# Designing a nanobody against a RidA family protein

The target is a RidA family protein from Bacteroidota, and the sequence used may be just one domain of it.

Target sequence: MDANGQPSSADMRTQLLLTINNLEELIKSAGYDCKGIVRLNVYTTSVQDFFSTCMEVYQDFLHKHGIKQATPLLEVKGLFATLTVELEATVVR

The binder is a nanobody (VHH) of 124 residues. Both chains are numbered sequentially, so no antibody numbering scheme applies.

Starting design: QVQLQESGGGLVQTGGSLRLSCKASGRTFGIFAMAWSRQAPGKQREFVASIIRANGKTYYSGSVKGRFTVSRDNAKETVYLQMNDLKPEDSAVYYCAASEKIRTNFYEDHFDYWGRGTQVTVSS

This is the structural model for those sequences.
């Protein structure tokens, strides 16, 4: 999702950066901290594209918040509109 | 352990209005978002509208945007769906839903808890 909450048509790496920023903002606005992430699922339209273009960005995000839990990477046929990646977090205090 | 109870459904004429309510009870402190979905006979359940607990931001399907308004009273743990300019194609069972997971897509119908639904029938 872009800054206006609309689907982004950018490449997967750029979409992941936007999605990470959105997730961080949502967690903070809900009164949590990203260090409290206990489960993080990644949905992508291409696991190969994710490994090829997104791993550094994703690993930096995990390191930034000390996320050490397993983070499943799930390939799906499609996501909403032009999205190629989506994050889903379970957070505790 | 969140329970959702819808109310406010009924029979209304084309062009009319109806307001649905959904009260959440149980362990509601962890709810991130609440939503409305609907299912007409013989059709798949479809997303209608959602609202994020923390910032109140709302999202609507294209078929209802401009006619429906979702809102929330956090003190009452209740969300509302104001439905205006109703059409026969809006006839469905309307379900309230809630999620504790924080998701970056607000238009999809993937929620952790579901109510029993309330029937809305729009006559021509």
């Amino acid at each position: 999702m872009d800054a206006n909450g609309q689907p982004s048509s950018a490449d997967m790496r750029t979409q992941l950066l936007l999605t990470i920023n959105n997730l961080e903002e949502l967690i903070k606005s809900a009164g949590y901290d990203c260090k409290g992430i206990v489960r993080l699922n990644v949905y992508t339209t291409s696991v190969q594209d994710f490994f090829s273009t997104c791993m550094e960005v994703y690993q930096d995000f995990l390191h930034k918040h000390g996320i050490k839990q397993a983070t499943p990477l799930l390939e799906v046929k499609g996501l909403f509109a032009t999205l190629t990646v989506e994050l889903e977090a379970t957070v505790v205090r | 352990q969140v329970q959702l109870q819808e109310s406010g459904g009924g029979l209304v004429q084309t062009g009319g209005s109806l307001r649905l309510s959904c009260k959440a009870s149980g362990r509601t402190f962890g709810i991130f978002a609440m939503a409305w979905s609907r299912q007409a006979p013989g059709k798949q359940r479809e997303f209608v509208a959602s609202i994020i607990r923390a910032n109140g931001k709302t999202y609507y399907s294209g078929s209802v945007k401009g006619r429906f308004t979702v809102s929330r009273d956090n003190a009452k743990e209740t969300v509302y769906l104001q439905m205006n300019d109703l059409k026969p194609e809006d006839s469905a069972v309307y379900y309230c839903a809630a999620s504790e997971k924080i998701r970056t897509n607000f238009y999809e119908d993937h929620f952790d808890y579901w109510g029993r639904g309330t029937q809305v029938t729009v006559s021509s």

The target site joins a helical face, including T19, N22, L23, L26, I27, S29 and A30, to strands carrying Y43 and the stretch from E86 to V91. Loops contribute Y32, L79, F80 and L83. The helix offers greasy side chains, while the strand offers backbone hydrogen bonds and the acidic pair E86 and E88.

All structures and outcomes here are computed, and none has been checked by experiment. Each candidate applies a set of swaps to the running best, initially the starting design, and is compared with it. Swaps always name binder residues.

## Candidate 1: F32Y, F106M, Y107H

Binder F32 in CDR1 and F106 in CDR3 both rest on target L26, while Y107 touches target M1 and F80. Predicted affinity is essentially unchanged, and the starting design stays the running best.

Y32 now meets target A30, H107 keeps only F80, and M106 finds no lasting partner. Binder N105 also leaves target E86. These contacts may be dispensable, or gains and losses may cancel.

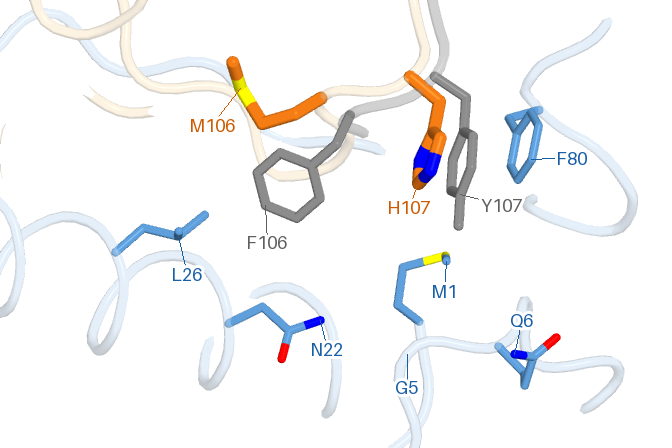
Y107H and F106M near target M1, L26 and F80, with old side chains gray, new ones orange and target residues blue. Dashes in these pictures mark polar contacts in a single prediction; only those that persist from model to model count as bonds in the text.

## Candidate 2: E108S, H110R

In CDR3, E108 hydrogen-bonds to the backbone of target F80 but lies close to the like-charged target E86. H110 has no consistent contact. Predicted affinity increases, and both swaps enter the running best.

R110 lies against target Y43 and forms salt bridges with E86 and E88, while S108 makes no regular contact. Removing a repelling acid and adding a cation both suit this acidic patch, though their contributions cannot be separated.

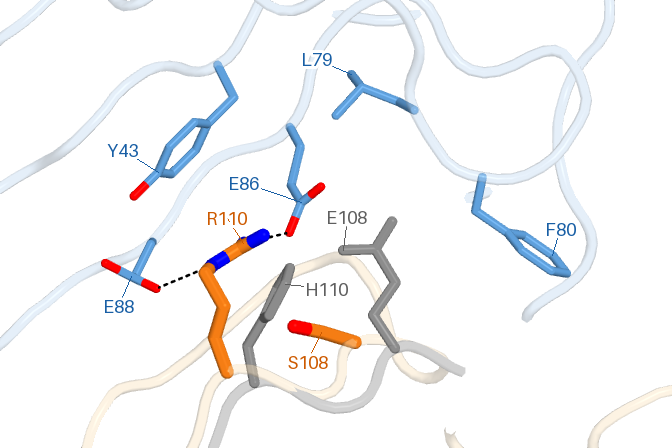
H110R and E108S beside target Y43, F80, E86 and E88.

## Candidate 3: R103A, R110Y

Binder R103 forms a salt bridge with target E88, and R110 reaches Y43, E86 and E88. Predicted affinity decreases sharply, so both arginines stay.

The candidate has no reliable placement on the target, which leaves no new contacts to read. Stripping two positive charges from the acidic patch at once is a plausible cause, but either swap could dominate.

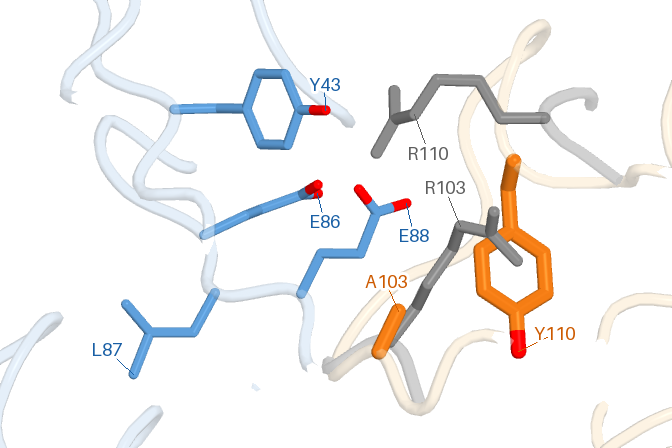
R103A and R110Y with target Y43, E86 and E88.

## Candidate 4: F32I, K57Y, T104H

Binder F32 touches target L26, and K57 in CDR2 has no stable partner. T104 sits against target T19 and L23, hydrogen-bonding to the L87 backbone through both its own backbone and its hydroxyl. The modelled interface deteriorates, and the swaps are dropped.

The binder's position becomes uncertain. Histidine may be too bulky for the space between helix and strand, although the other swaps could contribute.

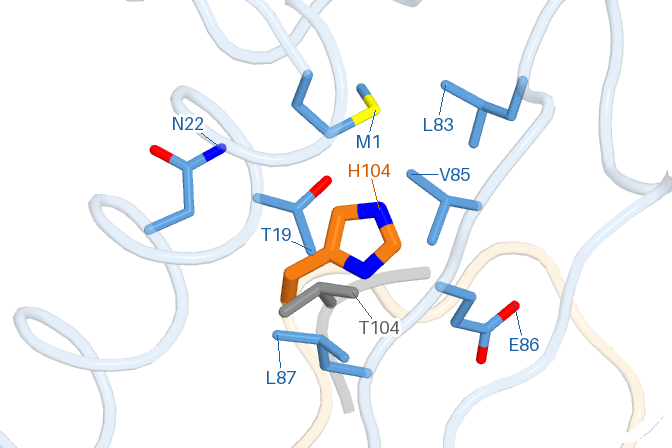
T104H among target T19, N22 and L87.

## Candidate 5: K101G, T104V, N105L

Binder K101 lies against target E88, T104 bonds to the L87 backbone, and N105 touches E86. This set is expected to reduce affinity greatly and is not kept.

No trustworthy complex emerges. Valine has threonine's shape but lacks its hydroxyl, and the other swaps remove polar groups beside glutamates. The strand probably needs polar partners.

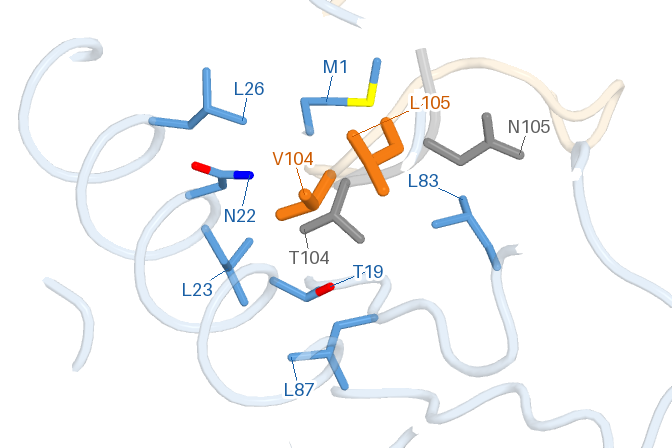
T104V and N105L near target T19, L23, L83 and L87.

## Candidate 6: T104I, N105H, Y107W

Binder T104 spans target T19, L23 and L87, N105 meets E86, and Y107 contacts M1 and F80. The modelled interaction gets weaker, leaving the running best in place.

Docking is again unresolved. All three side chains grow, and isoleucine cannot supply the hydroxyl bond to L87, so crowding or lost hydrogen bonding could be responsible.

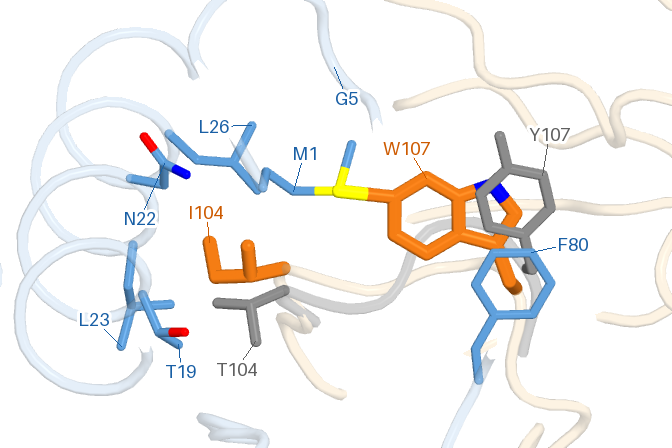
T104I and Y107W with target M1, T19, L23 and F80.

## Candidate 7: K101R, I102L, F106L

Binder K101 touches target E88. I102 nestles against L23, L26 and I27 while pairing its backbone with A89, and F106 in the running best touches M1, G5 and L26. Predicted affinity decreases, and none of the swaps is retained.

There is no dependable pose to explain why such conservative changes cost anything. One possibility is that the helix prefers isoleucine's branching at position 102.

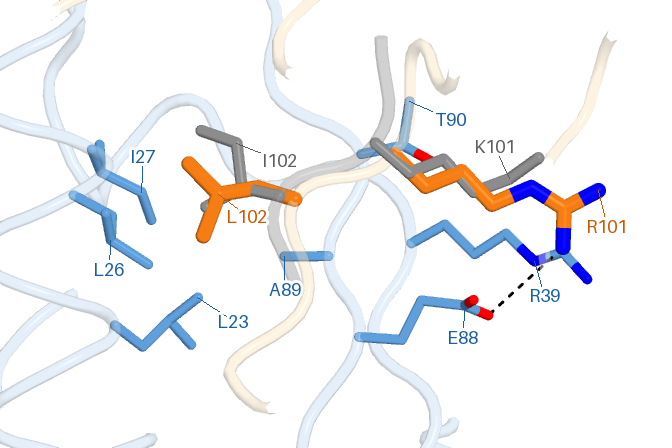
I102L and K101R near target L23, L26, I27 and E88.

## Candidate 8: R103Q, N105K

Binder R103 pairs with target E88, and N105 rests on E86. The modelled interface deteriorates badly, so the running best stands.

The binder settles into no clear position. CDR3 keeps its net charge, which suggests that the placement and shape of side chains matter beyond overall charge.

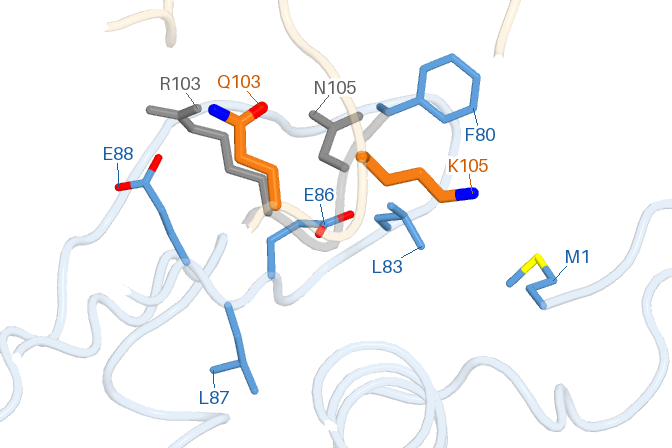
N105K and R103Q beside target L83, E86 and E88.

## Candidate 9: I102P, R103Y, Y107N

Binder I102 links the target helix to the A89 backbone, R103 pairs with E88, and Y107 touches M1 and F80. A large decrease in predicted affinity follows, and the candidate is set aside.

Its binding geometry is undetermined. Proline has no backbone NH and restricts the chain, so it could disrupt pairing with A89, though the other swaps also alter contacts.

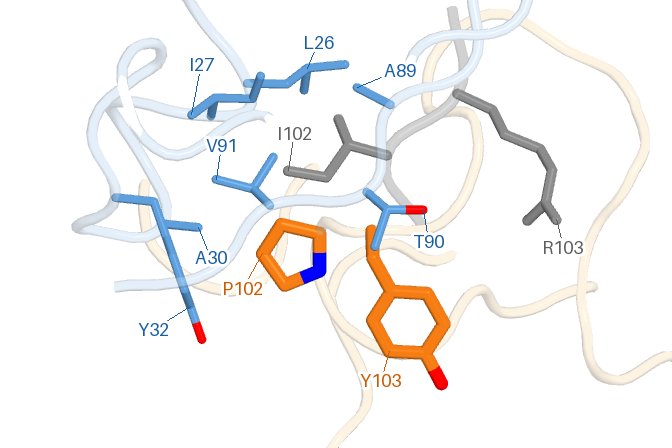
I102P and R103Y with target L26, I27, A89 and V91.

## Candidate 10: K101R, I102F, T104R

Binder K101 contacts target E88, while I102 and T104 lie against the helix and bond to A89 and L87 respectively. The modelled interaction gets much weaker, and nothing carries forward.

No convincing pose remains. Larger side chains at 102 and 104 may push CDR3 too far from the strand for its backbone to pair.

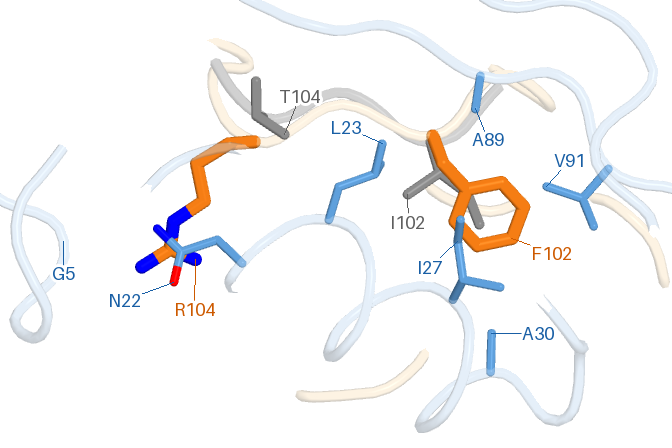
I102F and T104R among target N22, L23, I27 and A89.

## Candidate 11: K101Y, R103K

Binder K101 and R103 both touch target E88, the arginine through a salt bridge. These swaps are expected to reduce affinity and are discarded.

The complex is too uncertain to show new contacts. Tyrosine removes a charge beside E88, and lysine changes the hydrogen-bonding geometry at 103; either might matter.

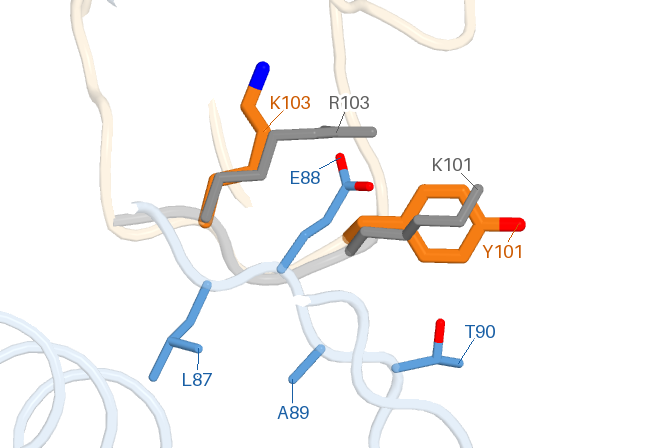
K101Y and R103K next to target L87, E88 and A89.

## Candidate 12: A54H, T104S, Y107H

In the running best, CDR2 residue A54 touches target S29. T104 contacts T19 and L23 and bonds to L87, while Y107 meets M1 and F80. The modelled interface improves, making this the new running best.

H54 hydrogen-bonds to the side chain and backbone of target S29 and lies against S29 and A30. S104 keeps T19 and the L87 bonds, and H107 keeps F80. Elsewhere, binder F32 gains target A30, I102 trades L23 for Y32, R103 adds a salt bridge to E86, and F106 leaves L26.

The new polar grip on the helix is a likely contributor, though no swap is isolated. Serine, unlike the other replacements at 104, preserves a small side chain with a hydroxyl.

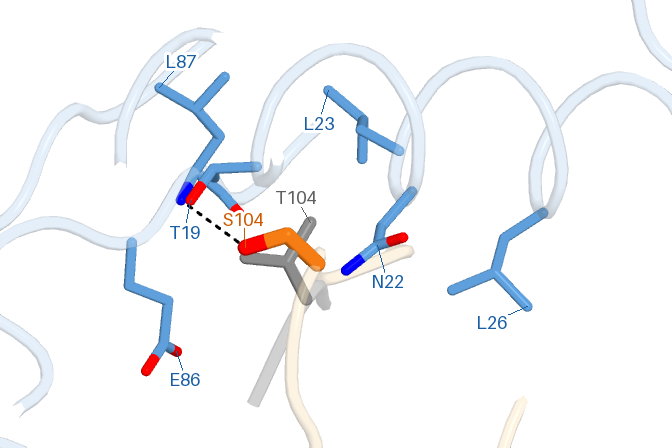
T104S with target T19, N22, L23 and L87.

## Candidate 13: I102W, R103F, N105K

Binder I102 now touches target L26, I27 and Y32 and pairs with A89. R103 bridges E86 and E88, and N105 rests on L83. Predicted affinity decreases steeply, and the running best is unchanged.

The binder cannot be placed with confidence. Tryptophan may overfill the space beside the helix, and phenylalanine offers the glutamates no polar partner.

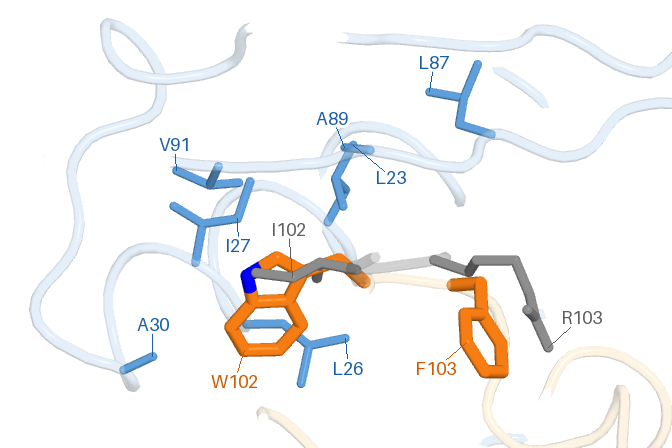
I102W and R103F near target L26, I27, L87 and A89.

## Candidate 14: F32Y, S108G, R110T

Binder F32 covers target L26 and A30, S108 grazes E86, and R110 contacts Y43 and pairs with E86. The set is expected to reduce affinity substantially, so it is not adopted.

Y32 keeps the same partners, but G108 and T110 hold none, and binder I102 loses target L26 and Y32. Since F32Y also appears in the neutral candidate 1, suspicion falls on the CDR3 swaps, especially the lost salt bridge.

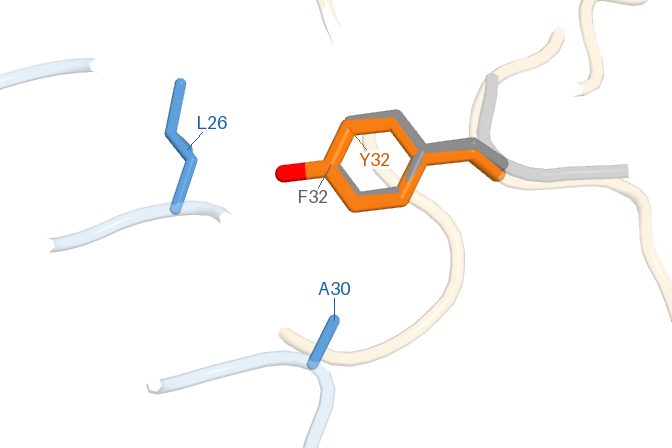
F32Y against target L26 and A30.

## Candidate 15: K101G, H107Y, R110L

Binder K101 touches target E88, H107 touches F80, and R110 engages Y43 and E86. The modelled interaction gets far weaker, and all three swaps are abandoned.

G101 only brushes target E88 and A89, Y107 reaches M1 as well as F80, and L110 keeps Y43 without a salt bridge. Binder R103 loses its bridge to E88, and N105 leaves L83. New hydrogen bonds from N105 and S108 to E86, and from S108 to the F80 backbone, apparently cannot compensate for the lost positive charges.

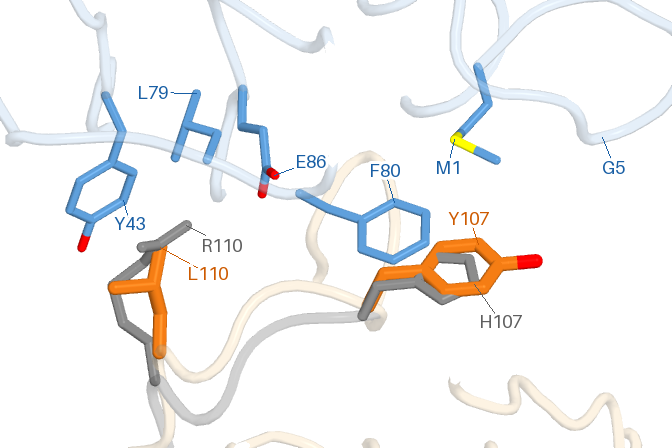
R110L and H107Y with target M1, Y43, F80 and E86.

## Candidate 16: H54N, Y59W, N105R

Binder H54 bonds to target S29 and touches A30, Y59 in CDR2 has no persistent contact, and N105 rests on L83. The modelled interface deteriorates markedly, so the running best holds.

N54 shifts to the A30 backbone, and neighboring binder N55 picks up a hydrogen bond to S29. W59 stays unengaged, R105 keeps L83, and I102 loses target Y32. Histidine may fit the helix end better, but these modest shifts do not explain so large a loss.

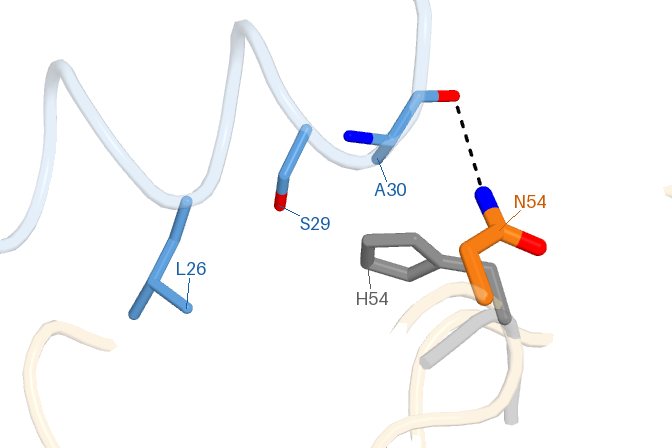
H54N beside target L26, S29 and A30.

## Candidate 17: R103N, F106L, F111Y

Binder R103 forms salt bridges with target E86 and E88, while F106 and F111 have no sustained contacts. Predicted affinity increases, and all three swaps join the running best.

N103 touches and hydrogen-bonds to target E86, L106 reaches L26, and Y111 remains unengaged. Binder S104 exchanges T19 for packing against L87 and adds a backbone hydrogen bond to N22, while N105 bonds to E86.

A positive charge at 103 is therefore not essential here. Short polar side chains may let CDR3 settle closer, and leucine may help by covering L26. F106L also appears in candidate 7, where predicted affinity decreases, so it is no guarantee by itself.

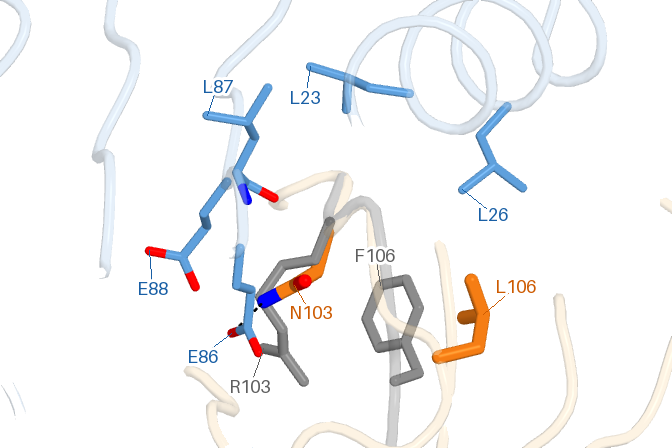
R103N and F106L near target L26, E86 and E88.

## The resulting design

Candidate 17 is the overall best, with a confidently modelled interface and predicted affinity far above the start. It carries A54H, R103N, T104S, F106L, Y107H, E108S, H110R and F111Y.

Final sequence: QVQLQESGGGLVQTGGSLRLSCKASGRTFGIFAMAWSRQAPGKQREFVASIIRHNGKTYYSGSVKGRFTVSRDNAKETVYLQMNDLKPEDSAVYYCAASEKINSNLHSDRYDYWGRGTQVTVSS

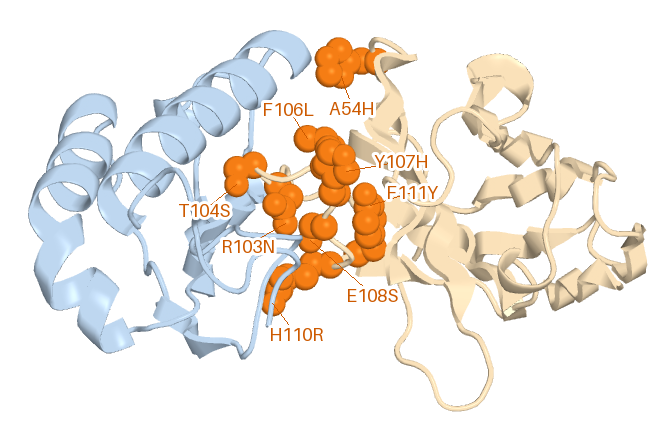
The whole final complex, with the target pale blue, the binder pale orange and side chains that differ from the start as orange spheres.

## What this target wants from a binder

Because the swaps come in groups, these preferences are inferences. The predictions favor a CDR3 that pairs its backbone with target A89 and L87 through binder positions 102 and 104. They favor isoleucine at 102, against L26 and I27, and a small hydroxyl-bearing serine or threonine at 104.

On the helix, the best model covers target L26 with binder F32 and L106, and uses H54 to hydrogen-bond to S29. Binder H107 rests on target F80.

Around the glutamates, the predictions favor lysine at 101 for E88, arginine at 110 for E86 and Y43, and short polar residues at 103, 105 and 108 that hydrogen-bond to E86. Arginine also serves at 103.

They disfavor proline or aromatics at 102, bulky or purely hydrophobic residues at 104, larger side chains at 105, an acid at 108 beside target E86, and loss of the positive charge at 101 or 110.